The binder covers a long, largely hydrophobic surface along the helices of its target, an ESAT-6-like protein from Oscillospiraceae. It is a helical minibinder of 89 residues.

Target sequence: MAQYSVTFQQIKSAMDTLNQLAGDFKNAVNNLESTEGQLCSMWEGEAKDTFDKAFKQDKVQMDNFYNAIIAYVHALEQILTKYQTTEAANTEIASTRNYQ

Starting binder: DKEDKKIIEILEEGLFIIELIMKPIFFNAGNRFRLFEKDSNPDPKIKKKMKKLIEKRKKIDETMFEMIEIMIKLNRALEDKKKKKKKDQ

Predicted complex (target, then binder):
Amino acid sequence: MAQYSVTFQQIKSAMDTLNQLAGDFKNAVNNLESTEGQLCSMWEGEAKDTFDKAFKQDKVQMDNFYNAIIAYVHALEQILTKYQTTEAANTEIASTRNYQ
Amino acid sequence: DKEDKKIIEILEEGLFIIELIMKPIFFNAGNRFRLFEKDSNPDPKIKKKMKKLIEKRKKIDETMFEMIEIMIKLNRALEDKKKKKKKDQ
């Protein structure tokens, strides 16, 4: 119990922090994209078009990173849910009387 | 034991996938901003906005590193508990 309790708490803390940071990351990427748009609106020419194309490619990769983090967080949630379900089942068995 | 091994494998696979994604992101971002700074535009408004963009990108990199560090620390903590359990046996 104490051993799994510490591991459970460490996984939950990491999951909660990663989820918060993923949200901060997504907001920061949106803000970066807005700033890039402002730059491109005041800038013209082939150099601007080349930069904008490269930025959009970088944006796709940042979106891929976000999706990978969200998938990782989701996997952690499933692991924690499995632990909680096991604990609930054990408690139910101990406290449930079988009338059948 | 079997559940602990399965958990560690999932976390290690996730971190490996994240690290694969990170290499292209860092390489592309560095090359794009460096090339653009090298070809410096004399217009002060564009230069100011470019500096702002570079600063925002640095903060995004910092957030990405924070998330990766959390993943590494979690994996290390699970490995350390596994080693301590074996030592106590």

Nothing here is measured: the structures and the effect of every change are computer predictions. All changes are in the binder. Each mutant is built on and compared with the template, the best design so far, and its changes carry forward only if it does better.

Binder Asp1 has no stable partner, while in helix 3, Met67 nestles among target Leu18, Leu21, Ala22, Phe25, Phe65 and Ile69, and Leu74 meets target Gln10 and Ile11. What happens with Asp1Asn, Met67Val and Leu74Ile?

Predicted binding is roughly unchanged. Val67 loses target Ala22 and Phe25, and Ile74 moves to target Ala14. The remaining hydrophobic contacts may suffice here.

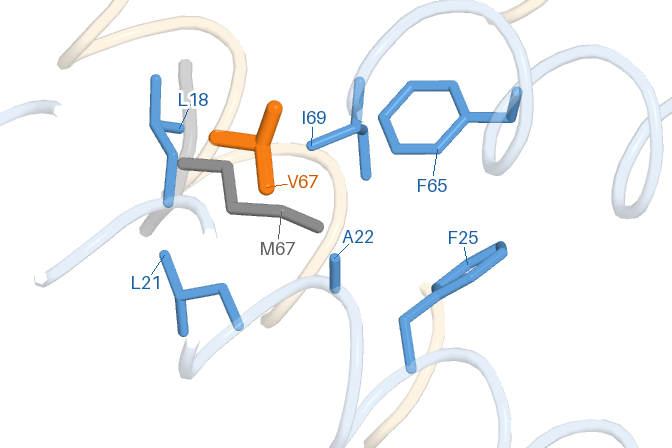
Met67Val, with the old side chain gray, the new one orange, and target Leu18, Leu21, Ala22, Phe25, Phe65 and Ile69 blue. Only one of the repeated predictions is pictured each time, with dashes for its possible hydrogen bonds; the discussion ignores those that don't recur across predictions.

Binder Asn41 and Lys45 only graze target Trp43 and Met42, respectively. What would you expect from Asn41His and Lys45Tyr?

Expect about the same binding. Both rings settle against those target residues, but binder Lys49 and Met50 lose some packing, perhaps cancelling the gain.

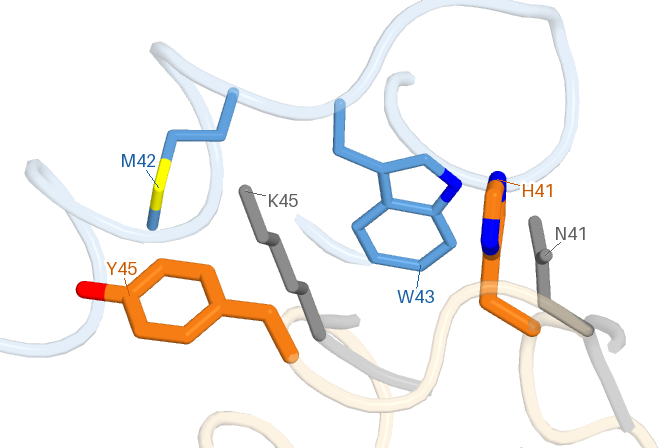
Asn41His and Lys45Tyr beside target Met42 and Trp43.

In binder helix 1, Ile7 touches target Ile79 and Tyr83, Leu11 target Tyr72 and Leu76, and Ile21 target Asn64 and Phe65. Does a mutant with Ile7Phe, Leu11Ile and Ile21Phe outperform the template?

No, they are predicted to perform alike. Phe7 reaches target Ile11, Leu76 and Ile79, while binder Ile11 keeps only target Tyr72 and Phe21 only target Asn64. Packing seems merely redistributed.

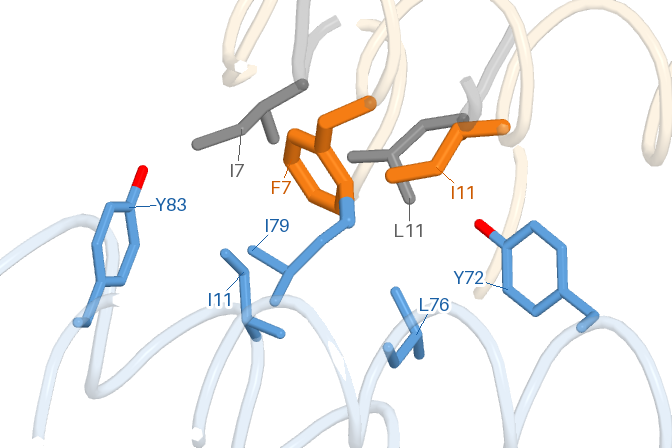
Ile7Phe and Leu11Ile with target Ile11, Tyr72, Leu76, Ile79 and Tyr83.

Binder Met71 rests on target Leu18 and Tyr72, whereas Lys82 and Lys84, around the end of helix 3, lack stable partners. If Met71Val, Lys82Phe and Lys84Leu were the only differences, would binding stay the same?

No, it is predicted to increase, and this mutant becomes the template. Val71 keeps the same partners, Leu84 stays unengaged, and Phe82 gathers target Phe8, Ile79 and Tyr83. Binder Glu3 also gains a hydrogen bond to target Tyr83. A ring covering that hydrophobic patch is a plausible explanation, though no change is tested alone.

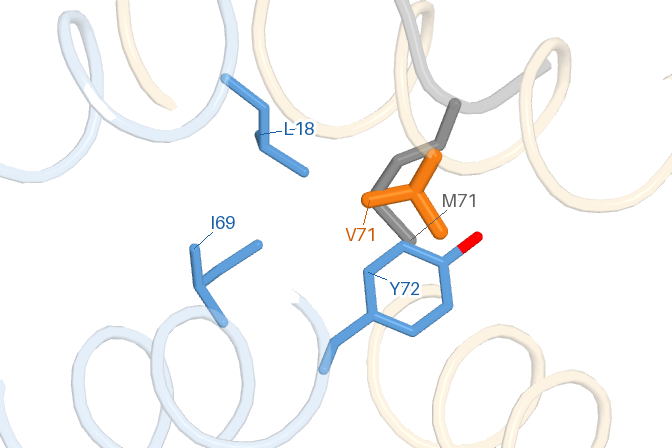
Met71Val with target Leu18, Ile69 and Tyr72.

Binder Ser40 brushes target Trp43 and Ala47, and Phe82 holds the patch just described. Do Ser40Met and Phe82Ile bring a gain in affinity?

No, computed affinity is about the same. Met40 finds no lasting contact, and Ile82 retains only target Tyr83. New packing by binder Ile7 and Leu11 may compensate, so the ring appears replaceable.

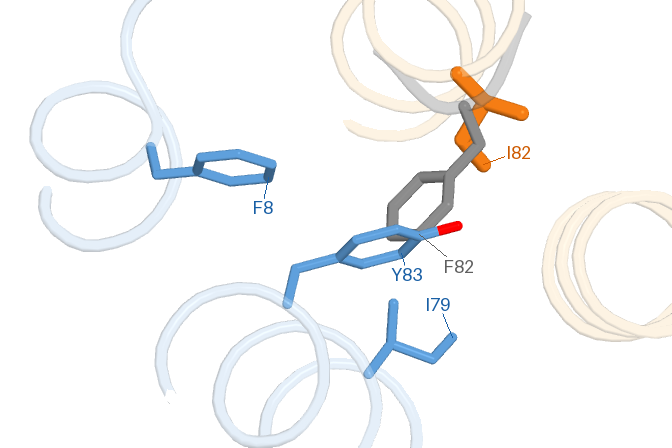
Phe82Ile with target Phe8, Ile79 and Tyr83.

Binder Lys49 hydrogen-bonds to target Gln38 and leans on target Leu39, while Met67 fills its hydrophobic pocket. Lys49Leu with Met67Val: keep or toss?

Toss; predicted binding worsens. Leu49 keeps the packing but cannot form the hydrogen bond, Val67 loses target Ala22 and Phe25, and the binder shifts position. Since Val67 is tolerated in the first mutant, the cause may be the lost bond or the combination on this template.

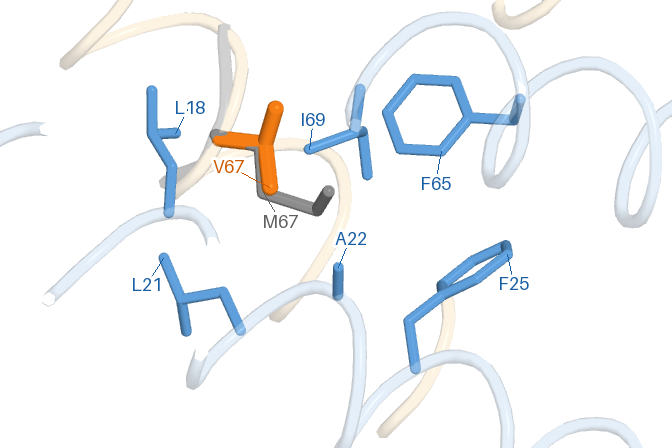
Met67Val among target Leu18, Leu21, Ala22, Phe25, Phe65 and Ile69.

Binder Glu13 lies against target Tyr72, and Leu53, in helix 3, against target Leu32, Thr35, Glu36 and Phe51. What happens if we go with Glu13Ala and Leu53Ile?

Modelled binding improves, and both changes join the template. Ala13 only skims target Tyr72, while Ile53 keeps leucine's partners and adds target Leu39. Isoleucine's branching may fit better, or removing a charge beside hydrophobic surface may help.

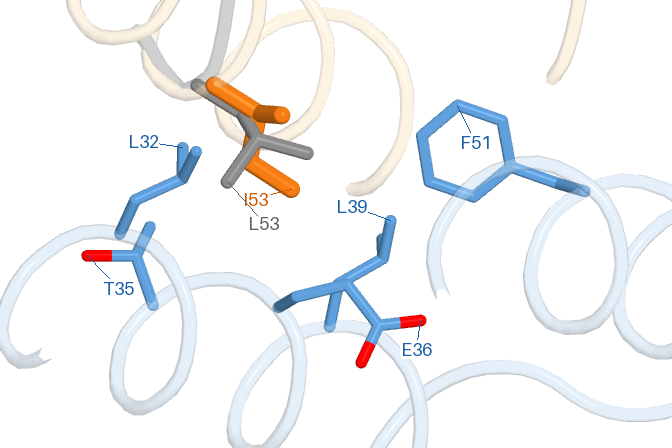
Leu53Ile with target Leu32, Thr35, Glu36, Leu39 and Phe51.

In binder helix 1, Glu3 hydrogen-bonds to target Tyr83, and Ile17 sits among target Phe65, Ala68, Ile69 and Tyr72. What would you expect from Glu3Leu and Ile17Ser?

Expect weaker binding. Leu3 touches target Tyr83 without the bond, Ser17 scarcely reaches target Ala68, and binder Phe26 loses its packing. Serine is probably too small and polar for this patch, though the missing bond may also matter.

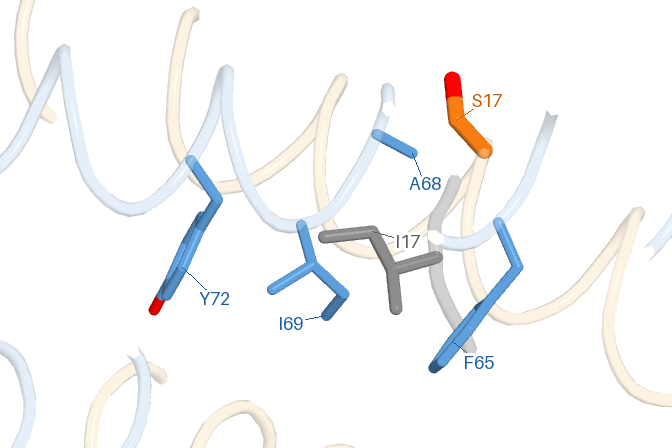
Ile17Ser with target Phe65, Ala68, Ile69 and Tyr72.

Binder Arg32 grazes target Ala54, and Thr63 touches target Phe25. Binder Lys81 hydrogen-bonds to the target's Val6 backbone, lies along its Phe8 and Ile11, and forms a salt bridge with its Glu87. Do Arg32Asn, Thr63Glu and Lys81Glu beat the template?

No, the predictions are alike. Asn32 sits free, while Glu63 and Glu81 hydrogen-bond to the target backbone at Phe25 and Val6, respectively. The salt bridge disappears, suggesting it is dispensable or offset by the new bond.

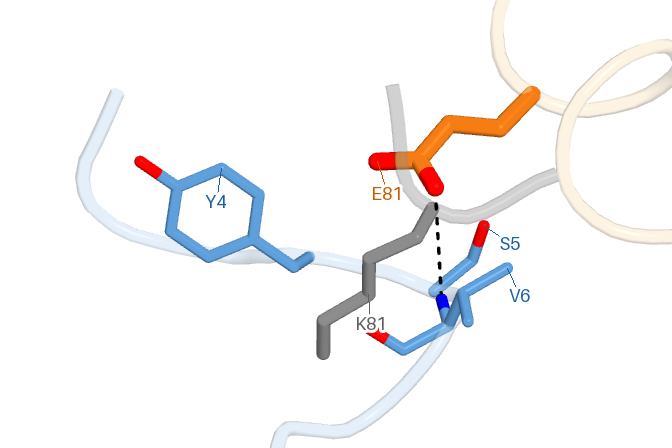
Lys81Glu near target Tyr4, Ser5 and Val6, with the old binder superimposed on the new pose.

Binder Ile60 contacts target Phe25, Ala28, Val29, Leu32 and Met62, Leu78 meets target Leu76, and Lys81 has the partners above. With only Ile60Leu, Leu78Phe and Lys81Ile, would binding remain the same?

Yes, roughly, as modelled. Leu60 gives up target Leu32 and Met62 and Ile81 makes only glancing contact, but Phe78 spans target Ile11, Leu76 and Ile79, possibly balancing the losses.

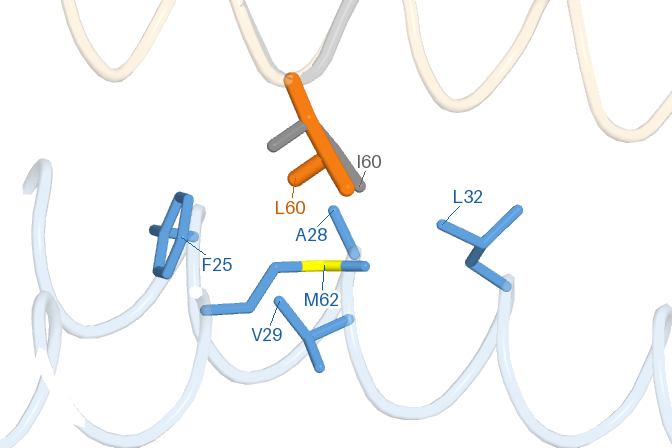
Ile60Leu with target Phe25, Ala28, Val29, Leu32 and Met62.

Binder Leu20 skims target Asn64, Phe65 and Ala68, while Ile70, within helix 3, rests on target Ala14, Thr17 and Leu18. Do Leu20Gln and Ile70Pro raise affinity?

No, they reduce predicted affinity. Gln20 disengages, and although Pro70 keeps the same partners, distant contacts rearrange. Proline lacks the backbone hydrogen that helices rely on, so strain is a possible cause.

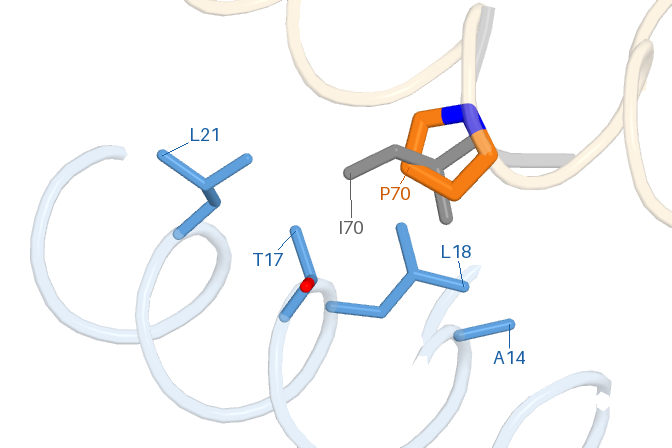
Ile70Pro with target Ala14, Thr17, Leu18 and Leu21.

Binder Ile17 occupies its patch around target Phe65 and Tyr72, Ala77 touches target Val6 and Ile11, and Asp80 just reaches target Val6. Ile17Val, Ala77Leu and Asp80Ile: keep or toss?

Either; computed binding hardly moves, so the template stays. Leu77 keeps the same partners, and Ile80 meets target Gln3 and Val6. Val17 loses only target Tyr72, apparently preserving enough of the packing that serine gives up.

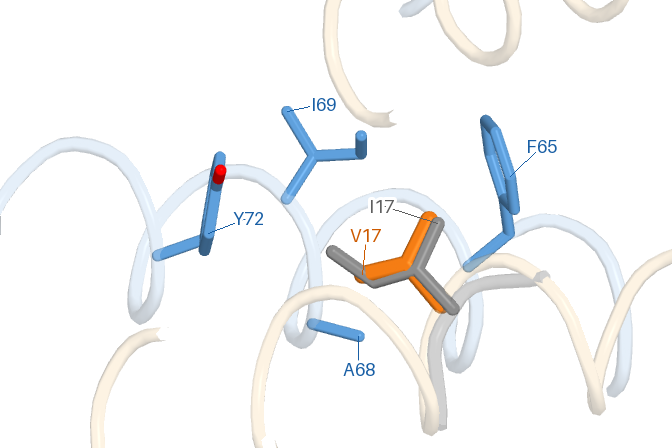
Ile17Val with target Phe65, Ala68, Ile69 and Tyr72.

In binder helix 2, Phe26 covers target Gln61, Met62 and Phe65, and Arg32 brushes target Ala54; binder Met67 fills its usual pocket. What happens with Phe26His, Arg32Lys and Met67Lys?

Predicted binding gets weaker. Neither His26 nor Lys32 holds on to the target, and Lys67 keeps most of methionine's partners but brings a charge among them. Both the lost aromatic packing and the buried charge could contribute.

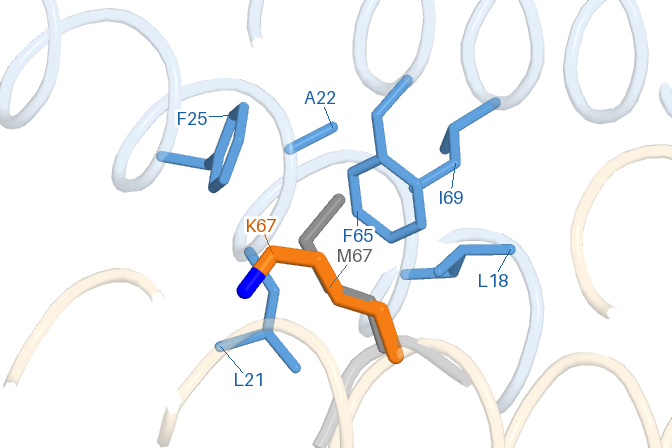
Met67Lys among target Leu18, Leu21, Ala22, Phe25, Phe65 and Ile69.

Binder Ile46 presses on target Leu39, Met42 and Trp43, Asp80 grazes target Val6, and Phe82 covers target Phe8, Ile79 and Tyr83. What would you expect from Ile46Asp, Asp80Tyr and Phe82Asn?

Expect binding to weaken. Asp46 keeps only target Trp43, now with a hydrogen bond, while Tyr80 and Asn82 find no stable partners. Polar side chains probably loosen the hydrophobic grip at both ends of helix 3.

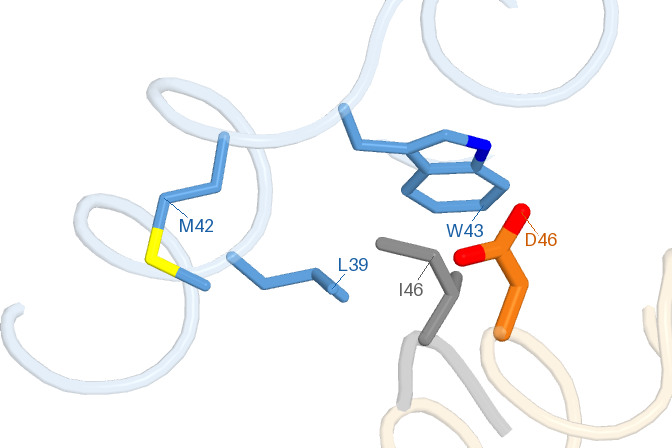
Ile46Asp with target Leu39, Met42 and Trp43.

Binder Met67 sits in its pocket around target Leu18 and Phe25, and Leu74 touches target Ile11, Ala14, Tyr72 and Leu76. Does a mutant with Met67His and Leu74Met outperform the template?

No, their modelled binding is similar. His67 loses target Phe25 but hydrogen-bonds to the backbone of target Ala22, and Met74 adds target Gln10. Unlike lysine, histidine can readily stay neutral, which may explain the tolerance.

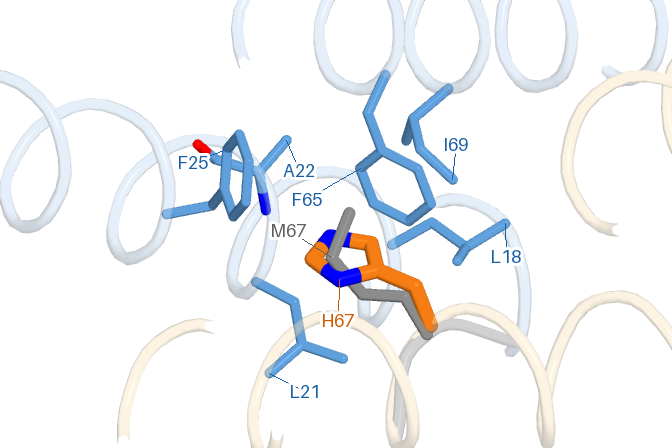
Met67His among target Leu18, Leu21, Ala22, Phe25, Phe65 and Ile69.

Binder Arg57 runs along target Leu32 and Met62 and forms a salt bridge with target Asp58; binder Met67 has its usual partners. If Arg57Tyr and Met67Val were the only differences, would binding hold steady?

No, it is predicted to decrease. Tyr57 keeps the packing but trades the salt bridge for a hydrogen bond, Val67 again loses target Ala22 and Phe25, and binder Ile17 and Phe26 lose some contact. The missing charge pair, the smaller valine or both may be responsible.

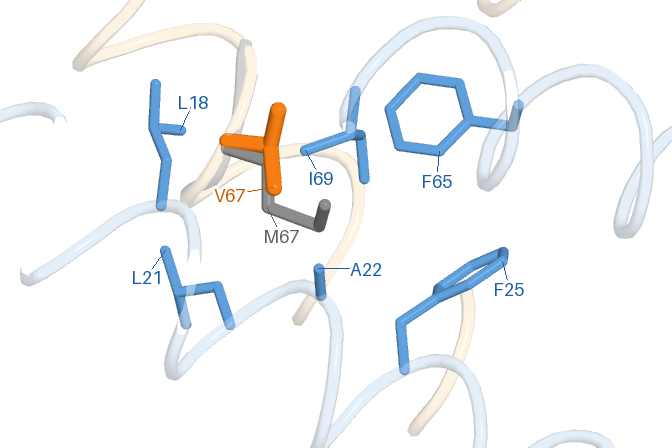
Met67Val beside target Leu18, Leu21, Ala22, Phe25, Phe65 and Ile69.

The best design overall carries Glu13Ala, Leu53Ile, Met71Val, Lys82Phe and Lys84Leu. It is predicted to bind far better than the starting design, with a confidently modelled interface.

Final binder: DKEDKKIIEILEAGLFIIELIMKPIFFNAGNRFRLFEKDSNPDPKIKKKMKKIIEKRKKIDETMFEMIEIVIKLNRALEDKFKLKKKDQ

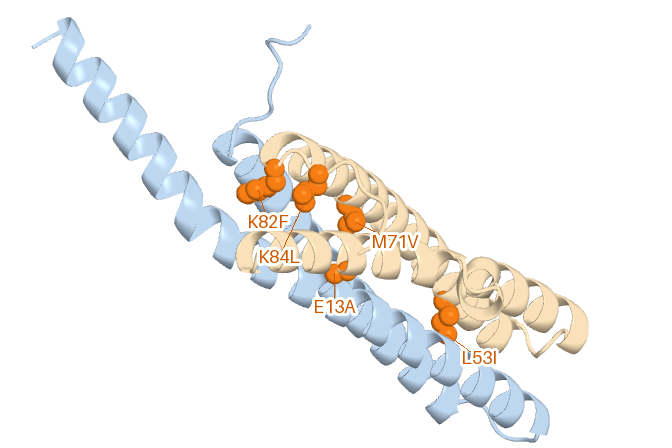
The final complex, with the target pale blue, the binder pale orange and side chains that differ from the start as orange spheres.

Against this target, the predictions favor a long hydrophobic stripe on binder helix 3. Ile46, Met50 and Ile53 cover the region around target Leu39; Ile60, Met64, Met67, Ile70, Val71 and Leu74 hold the middle; and Phe82 caps target Phe8, Ile79 and Tyr83. Binder Ile17, Phe26, Phe33 and Phe36 form a second hydrophobic line. The polar links from Lys49 to target Gln38 and from Arg57 to target Asp58 look worth keeping, whereas the salt bridge of binder Lys81 appears optional.

Because the changes come in groups, rules for single positions are inferences. Binder position 17 accepts isoleucine or valine, and 82 phenylalanine or isoleucine. Position 67 is filled most fully by methionine and tolerates histidine, while valine has mixed results. Extra bulk at the edges brings no evident gain. The predictions favor avoiding small polar or charged side chains at 17, 46 and 82, histidine at 26, lysine at 67, and proline within helix 3.